The target is a DUF1828 domain-containing protein from unclassified Spirulinaceae, and the sequence here may be just one domain of it. The site is mostly helical, with a short stretch of loop, and the binder is a nanobody of 112 residues. All structures and changes in binding described here come from calculation, not experiment.

Target sequence: MKRAELEALGRSLRRINPSLLRKPADVSTRIWYQGGEPYFDVFVDLKAGEIDWFQVTLRGRFLCWRRDGTGWQTGTTNELQTEVQVLYPASKTVTLDDTLDGQFVHCVQSLLATRADDPLLGRLAAFCTQAYLQVS

Starting nanobody: EVQLVESGGGLVQAGGSLRLSCVASGITVRDNLLAWYRQPPGNERDWVATIFGDSLNYADSVKGRFTVSRDNAKNTLYLQMNSLEPEDTATYYCWDAYSDIWGQGTLVTVSS

Predicted starting complex, target first:
Amino acid sequence: MKRAELEALGRSLRRINPSLLRKPADVSTRIWYQGGEPYFDVFVDLKAGEIDWFQVTLRGRFLCWRRDGTGWQTGTTNELQTEVQVLYPASKTVTLDDTLDGQFVHCVQSLLATRADDPLLGRLAAFCTQAYLQVS
Amino acid sequence: EVQLVESGGGLVQAGGSLRLSCVASGITVRDNLLAWYRQPPGNERDWVATIFGDSLNYADSVKGRFTVSRDNAKNTLYLQMNSLEPEDTATYYCWDAYSDIWGQGTLVTVSS
């Protein structure tokens, strides 16, 4: 993906009003950044200010991290299927990759790094470095 | 333990230049996402510039005047500030995104 496209994707992310979210009961905060194209979303769950979970979906691809020991996952979403895409942005089914897709991790990290003006997005970009340890 | 120590702030006349330094320990400046922020008196903290690998990003208000760089051998991040304006007056902070650690800040005052 070209640098200009990564910058445009990053610039398109905007934080959405938290009243529009459904979150797990044990999470103190869920933050949603909606991207400027369909099926592009970033979700972050914070617990006591620390990242507990986050998820990025982009163009049918999926990246997620969980504190619960699951760690890093990549895969493919079903949201490009017409009927599913109208229901709920955070309610997605995924098919997990057998091994972590390092190219997609790099893509996500690069686009998030263009948004370090938002400290949370910058933290997520830096946090993605840990996924490279899992792929190597 | 991650520590970031800023230095190089001071009083400078409008149009002048300063170079700020941020010496890091507990992380490497080569591999980490690092940023400069500033807090003008009585205002919220604003992003200034970010360096991550070969990627450099700047706030519109400083583009063309400020340059972020690093010296990996000294584990130091720099902010070269040229053509300073009174609106650049602020406490400048270095930030490491991974650890979410901030330095204590260095004050820059630009007089007219």
């Amino acid at each position: 993906m070209k640098r200009a496209e990564l910058e445009a994707l990053g610039r398109s992310l905007r934080r959405i009003n938290p009243s529009l979210l459904r979150k797990p009961a044990d999470v103190s905060t869920r933050i949603w950044y909606q991207g400027g194209e369909p099926y592009f979303d970033v979700f972050v769950d914070l617990k006591a200010g620390e990242i507990d979970w986050f998820q990025v979906t982009l163009r049918g691809r999926f990246l997620c991290w969980r504190r619960d020991g699951t760690g890093w996952q990549t895969g493919t979403t079903n949201e490009l299927q017409t009927e599913v895409q109208v229901l709920y942005p955070a309610s997605k089914t995924v098919t997990l990759d057998d091994t972590l897709d390092g190219q997609f991790v790099h893509c996500v990290q690069s686009l998030l790094a263009t948004r370090a003006d938002d400290p949370l997005l910058g933290r997520l970009a830096a946090f993605c470095t840990q996924a490279y340890l899992q792929v190597s | 333990e991650v520590q970031l120590v800023e230095s190089g702030g001071g009083l400078v006349q409008a149009g002048g230049s300063l170079r700020l330094s941020c010496v890091a320990s507990g992380i490497t400046v080569r591999d980490n996402l690092l940023a400069w922020y500033r807090q003008p008196p009585g205002n919220e903290r604003d992003w200034v510039a970010t360096i991550f690998g070969d990627s450099l990003n700047y706030a519109d208000s400083v583009k063309g005047r400020f340059t972020v760089s690093r010296d990996n051998a000294k584990n130091t991040l720099y902010l070269q500030m040229n053509s300073l304006e009174p609106e650049d007056t602020a406490t400048y902070y270095c930030w490491d995104a991974y650890s979410d650690i901030w330095g204590q800040g260095t004050l820059v005052t630009v007089s007219s």

Residues are numbered sequentially along each chain, not by an antibody scheme. Each mutant is compared with the parent sequence, meaning the best design up to that point.

## Mutant 1: N32H

What happens when N32H puts a ring into the nanobody's CDR1? Predicted binding is much weaker. N32 has no persistent contact with the target, and the mutant cannot be placed reliably, so contacts do not explain the loss. Asparagine may help shape the loop.

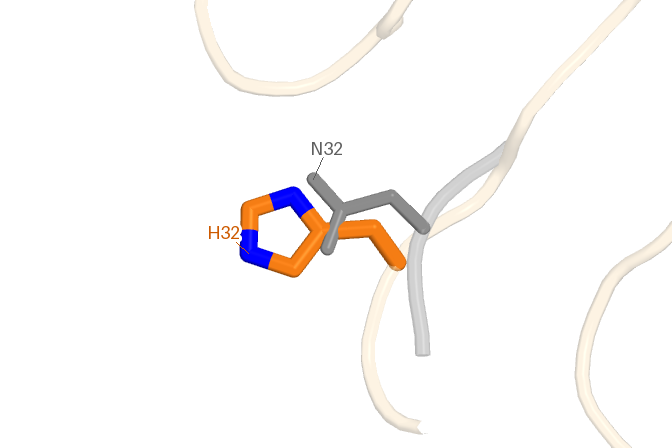
Close-up of N32H, with no target residue near enough to draw; close-ups show the old side chain in gray, the new one in orange and target residues in blue. In every panel, a dashed line is a polar contact in that particular model; the description keeps to bonds found in a majority of the models.

## Mutant 2: F52V

How does the nanobody fare with F52V in CDR2? The replacement is predicted to be strongly deleterious. F52 lies against the target's Q109 and A113, whereas the valine mutant has no dependable binding arrangement. A short, branched side chain probably cannot cover the helix surface as the ring does.

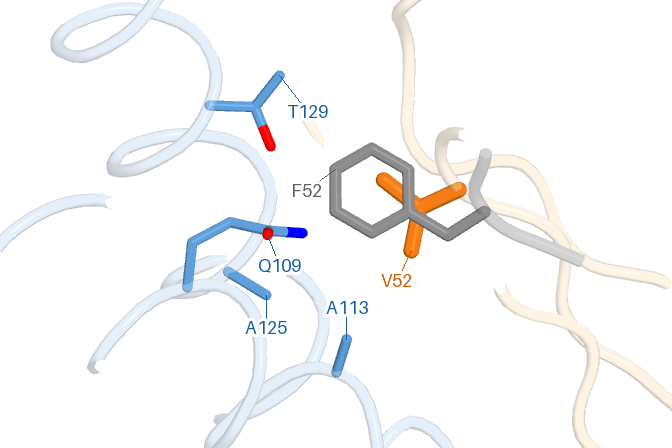
F52V with target residues Q109, A113, A125 and T129.

## Mutant 3: W95Y

What follows from W95Y, which exchanges one aromatic for another in CDR3? The modelled interaction gets much weaker. W95 rests on the target's P119, G122 and R123, and with tyrosine the complex becomes uncertain. Glycine leaves a helix's backbone exposed, and tryptophan's broad double ring may cover that patch better than a single ring.

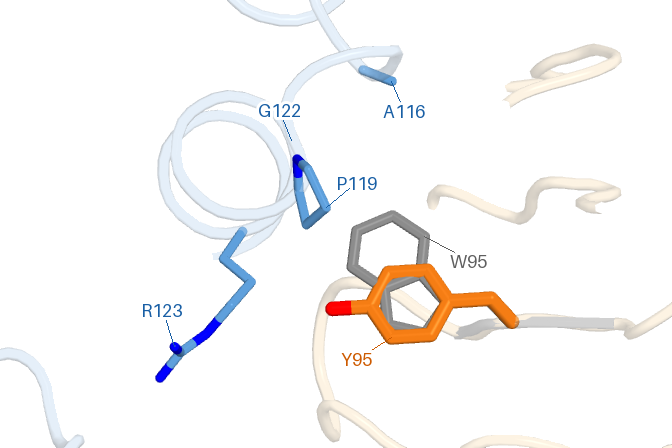
W95Y laid onto the earlier design's pose, with target residues A116, P119, G122 and R123.

## Mutant 4: T28D

What does T28D, an added negative charge in CDR1, do? It is heavily disfavored by the calculation. T28 makes no lasting contact with the target, and the mutant settles into no clear position. The contacts leave this result unexplained.

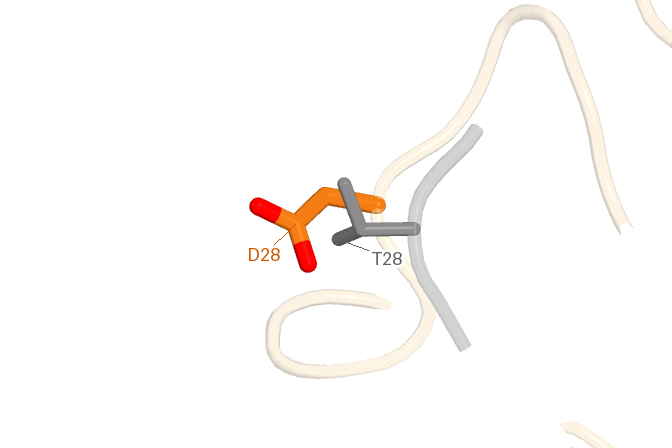
T28D, with no target residue near enough to draw.

## Mutant 5: Y98F

What is the effect of Y98F, which removes a hydroxyl from CDR3? Predicted binding is far weaker. Y98 touches the target's A126, F127 and Q130 and hydrogen-bonds to Q130, while the mutant cannot be positioned with confidence. Phenylalanine keeps the ring, which suggests that some polar character matters here.

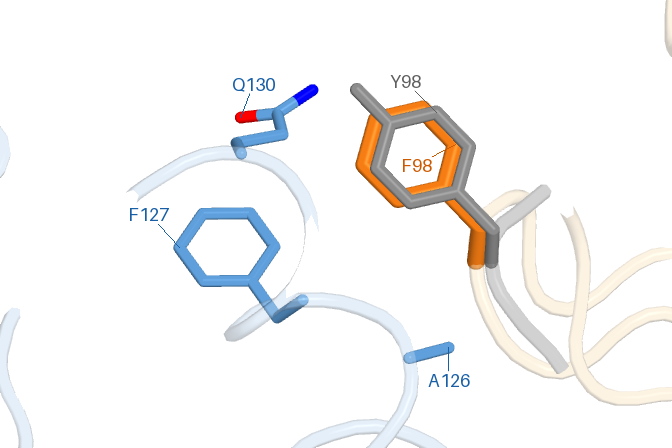
Y98F with target residues A126, F127 and Q130.

## Mutant 6: F52H

How does F52H, a different ring in CDR2, compare? The calculation strongly disfavors it. The phenylalanine's contacts with target Q109 and A113 give way to an unresolved arrangement. Histidine is smaller and more polar, and is probably a poor partner for the methyl group of A113.

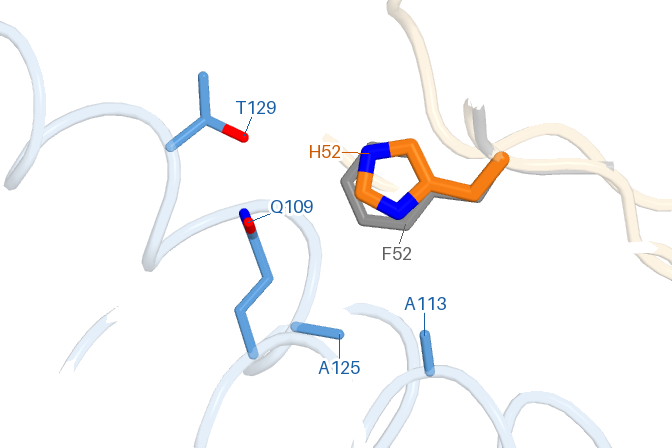
F52H laid onto the earlier design's pose, with target residues Q109, A113, A125 and T129.

## Mutant 7: S55G

What comes of S55G, which removes a side chain from CDR2? It is predicted to be beneficial, and the mutant becomes the parent sequence. S55 hydrogen-bonds to the target's R3, whereas G55 only grazes it, so the contacts do not account for the gain. Glycine allows backbone angles that serine finds difficult, and may let the turn relax.

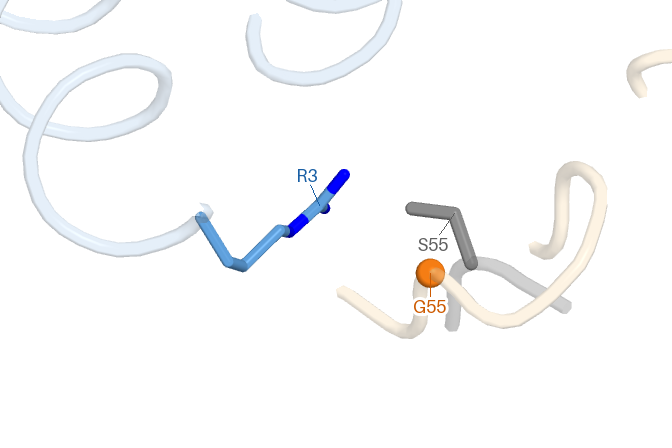
S55G with target residue R3.

## Mutant 8: F52H

How does F52H behave with G55 nearby in CDR2? The modelled interaction again gets much weaker. F52 still meets the target's Q109 and A113 in the parent sequence, and the histidine mutant again lacks a reliable placement. The altered turn does not seem to make a polar ring acceptable.

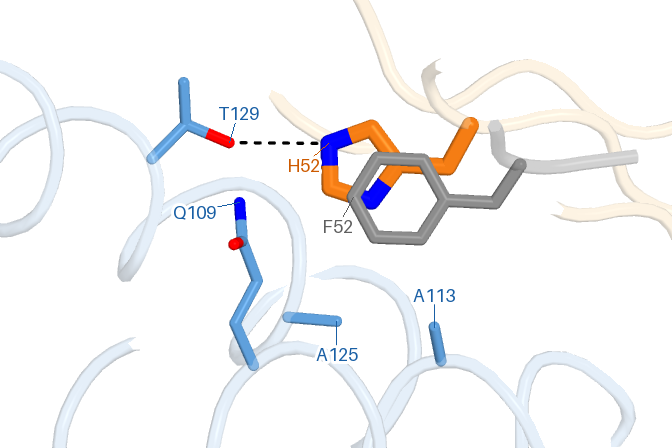
F52H with target residues Q109, A113, A125 and T129.

## Mutant 9: G53L

What happens when G53L adds a side chain to CDR2? Predicted binding is much weaker. G53 has no regular contact with the target, and no clear complex emerges for the mutant. Leucine may restrict the backbone next to F52, though the contacts cannot confirm this.

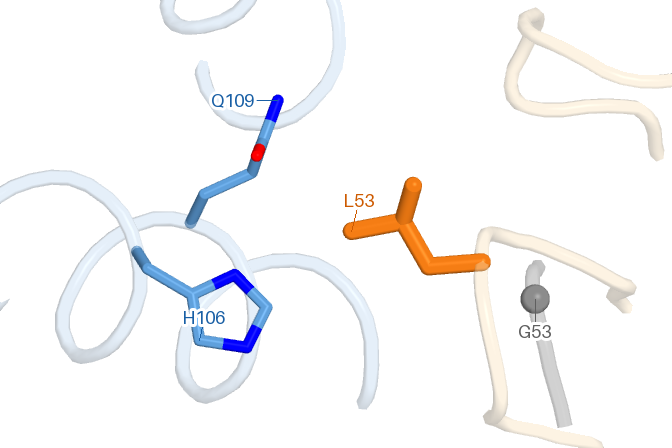
G53L with target residues H106 and Q109.

## Mutant 10: F52V

What does F52V do in the parent sequence carrying G55? It is once more predicted to be strongly deleterious. Without the ring against target Q109 and A113, the nanobody's position is uncertain. The repeat supports the idea that valine is too small.

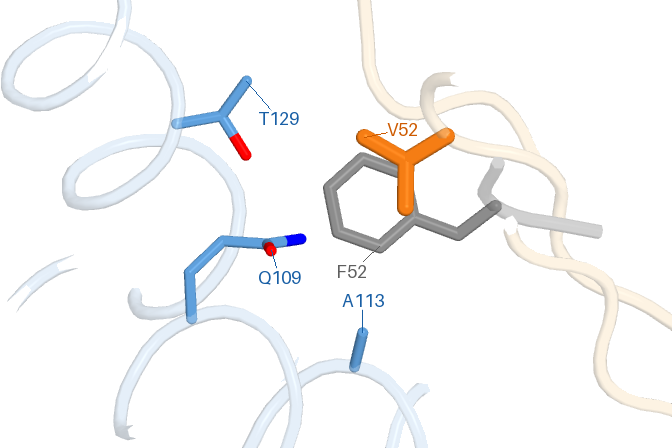
F52V with target residues Q109, A113 and T129.

## Mutant 11: F52L

How does F52L, with a longer aliphatic side chain, fare? It is heavily disfavored by the calculation. Phenylalanine covers the target's Q109 and A113, but leucine yields no trustworthy arrangement. Together with valine and histidine, this suggests that the position needs a side chain that is large, flat and nonpolar all at once.

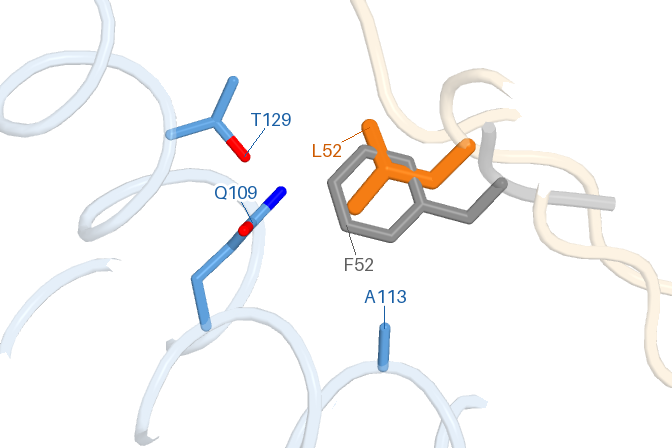
F52L with target residues Q109, A113 and T129.

## Mutant 12: Y98H

What is the result of Y98H in CDR3? The modelled interaction gets stronger, and H98 joins G55 in the parent sequence. Y98 contacts the target's A126 and Q130, with a hydrogen bond to Q130; H98 keeps only the contact with A126. The bond to Q130 is therefore dispensable, and its loss alone cannot explain Y98F. Tyrosine and histidine both offer a ring with polar atoms, which may suit a spot where alanine borders polar residues.

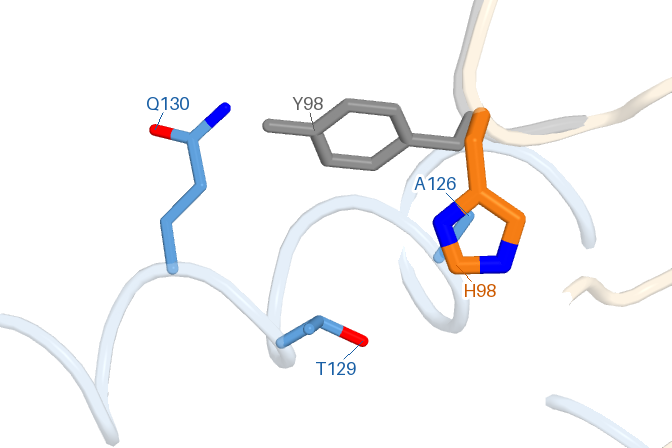
Y98H with target residues A126, T129 and Q130.

## Mutant 13: L56F

What follows when L56F enlarges a CDR2 side chain? Predicted binding is far weaker. L56 just brushes the target's R3, and F56 keeps no consistent contact. So faint a contact hardly explains so large a loss; the ring may instead disturb the loop.

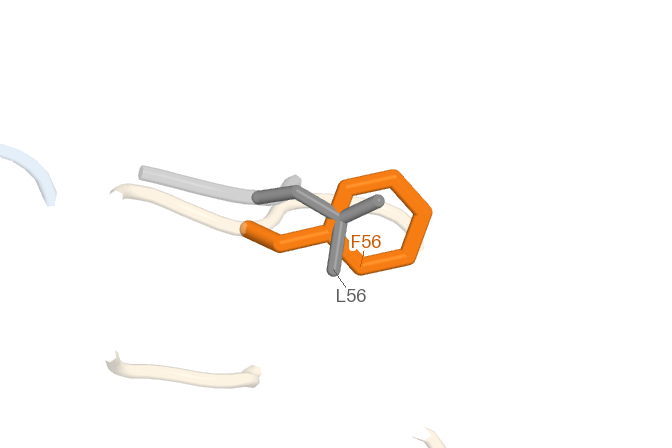
L56F, with no target residue near enough to draw.

## Mutant 14: N57H

How does N57H, further along CDR2, compare with the parent sequence? It is favored by the calculation and is carried forward with G55 and H98. N57 only skims the target's R3, E7, A113 and T114, whereas H57 sits against T114. The ring probably gives the threonine a firmer surface to lean on while staying polar enough for its surroundings.

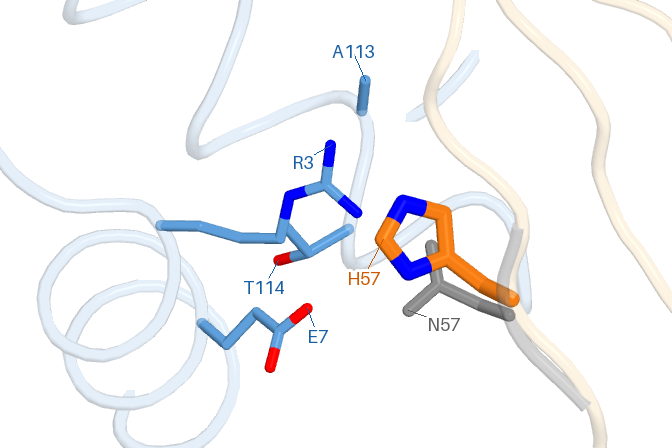
N57H with target residues R3, E7, A113 and T114.

## Mutant 15: F52V

What does F52V do now that H57 and H98 are present? The modelled interaction gets much weaker. F52 remains on the target's Q109 and A113 in the parent sequence, and the valine mutant again cannot be placed reliably. Gains elsewhere apparently do not make up for the missing ring.

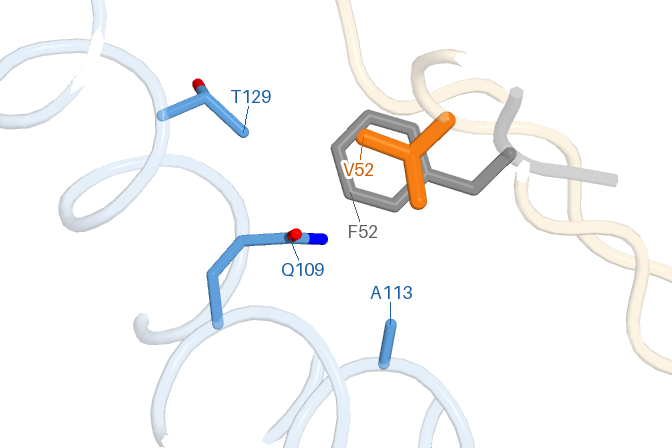
F52V with target residues Q109, A113 and T129.

## Mutant 16: L33I

What is the effect of L33I, a switch between isomers in CDR1? It is predicted to be strongly deleterious. L33 nestles against the target's A113, and with isoleucine the binding arrangement is unclear. The two have the same size, but isoleucine branches closer to the backbone, so shape is the likely cause.

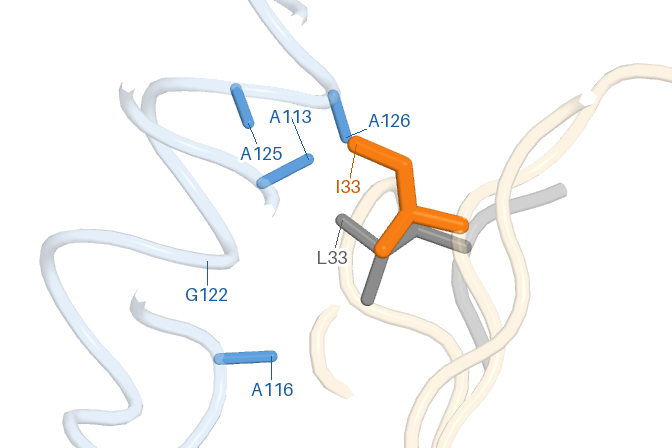
L33I with target residues A113, A116, G122, A125 and A126.

## Mutant 17: G53L

How does G53L fare in the parent sequence with both histidines? Predicted binding is weaker, though the drop is smaller than before. Neither G53 nor L53 holds a contact with the target, while the nanobody's L33 gains one with target A116. That gain is not enough, and the cost may again lie in the shape of CDR2.

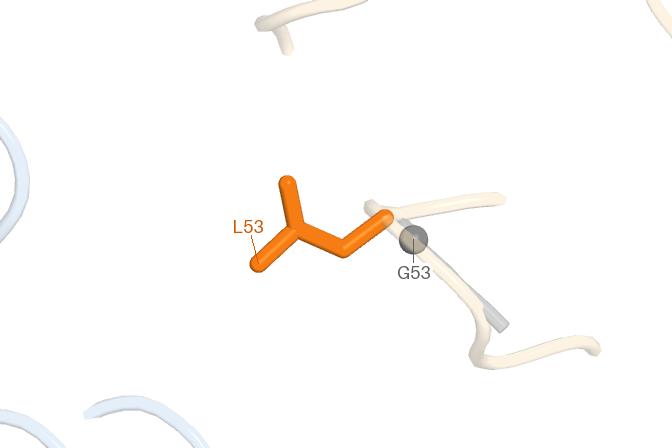
G53L, with no target residue near enough to draw.

## Mutant 18: D100S

What happens when D100S removes a charge from CDR3? The calculation strongly disfavors it. D100 lies against the target's R123 and forms a salt bridge with it, and the serine mutant has no well-defined position. Being shorter and uncharged, serine probably cannot hold the arginine as aspartate does.

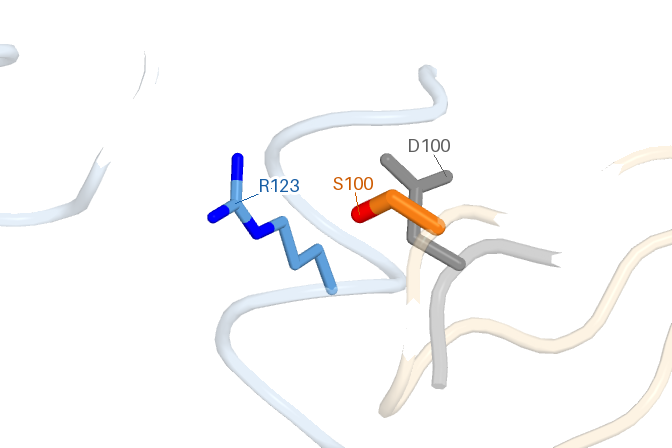
D100S with target residue R123.

## The resulting design

The best design is S55G/N57H/Y98H. Its predicted binding is much stronger than that of the starting nanobody, although the modelled interface is only moderately certain. In this model, H98 also hydrogen-bonds to the target's T129.

Final nanobody: EVQLVESGGGLVQAGGSLRLSCVASGITVRDNLLAWYRQPPGNERDWVATIFGDGLHYADSVKGRFTVSRDNAKNTLYLQMNSLEPEDTATYYCWDAHSDIWGQGTLVTVSS

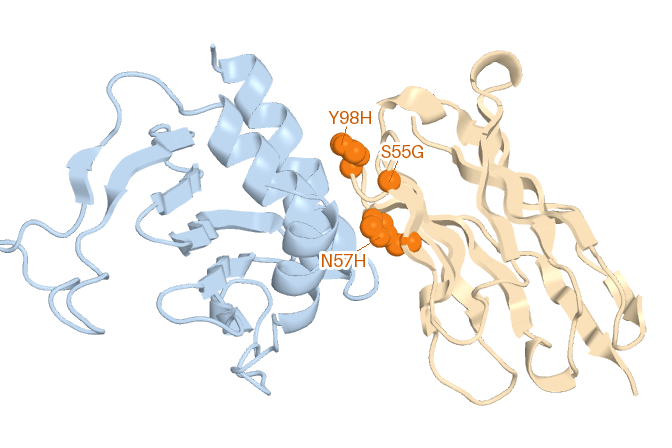
The whole final complex, with the target in pale blue, the nanobody in pale orange and the side chains changed by S55G/N57H/Y98H as orange spheres.

## What this target wants from a binder

The predictions favor close-fitting nonpolar side chains over the target's small helical residues. That means leucine at nanobody position 33 against A113, phenylalanine at 52 across Q109 and A113, and tryptophan at 95 over P119, G122 and R123. They also favor a negative charge at 100 to pair with the target's R123.

Beside this core, polar rings are preferred: histidine at 57 against target T114, and histidine at 98 against target A126 and T129. Glycine is favored at nanobody positions 53 and 55, possibly for the shape of the turn.

The nanobody also holds the target's loop, with Y37 hydrogen-bonding to the backbone of A116, T50 against A116 and W47 against D117. These positions were never varied, so their preferences are unknown.

The calculations argue against smaller side chains at nanobody positions 52 and 95, isoleucine at 33, a purely nonpolar ring at 98 and loss of the charge at 100. They also disfavor T28D, N32H, G53L and L56F, although those positions have little or no contact with the target. A hydrogen bond need not be preserved for its own sake, since two of the favored replacements each give one up.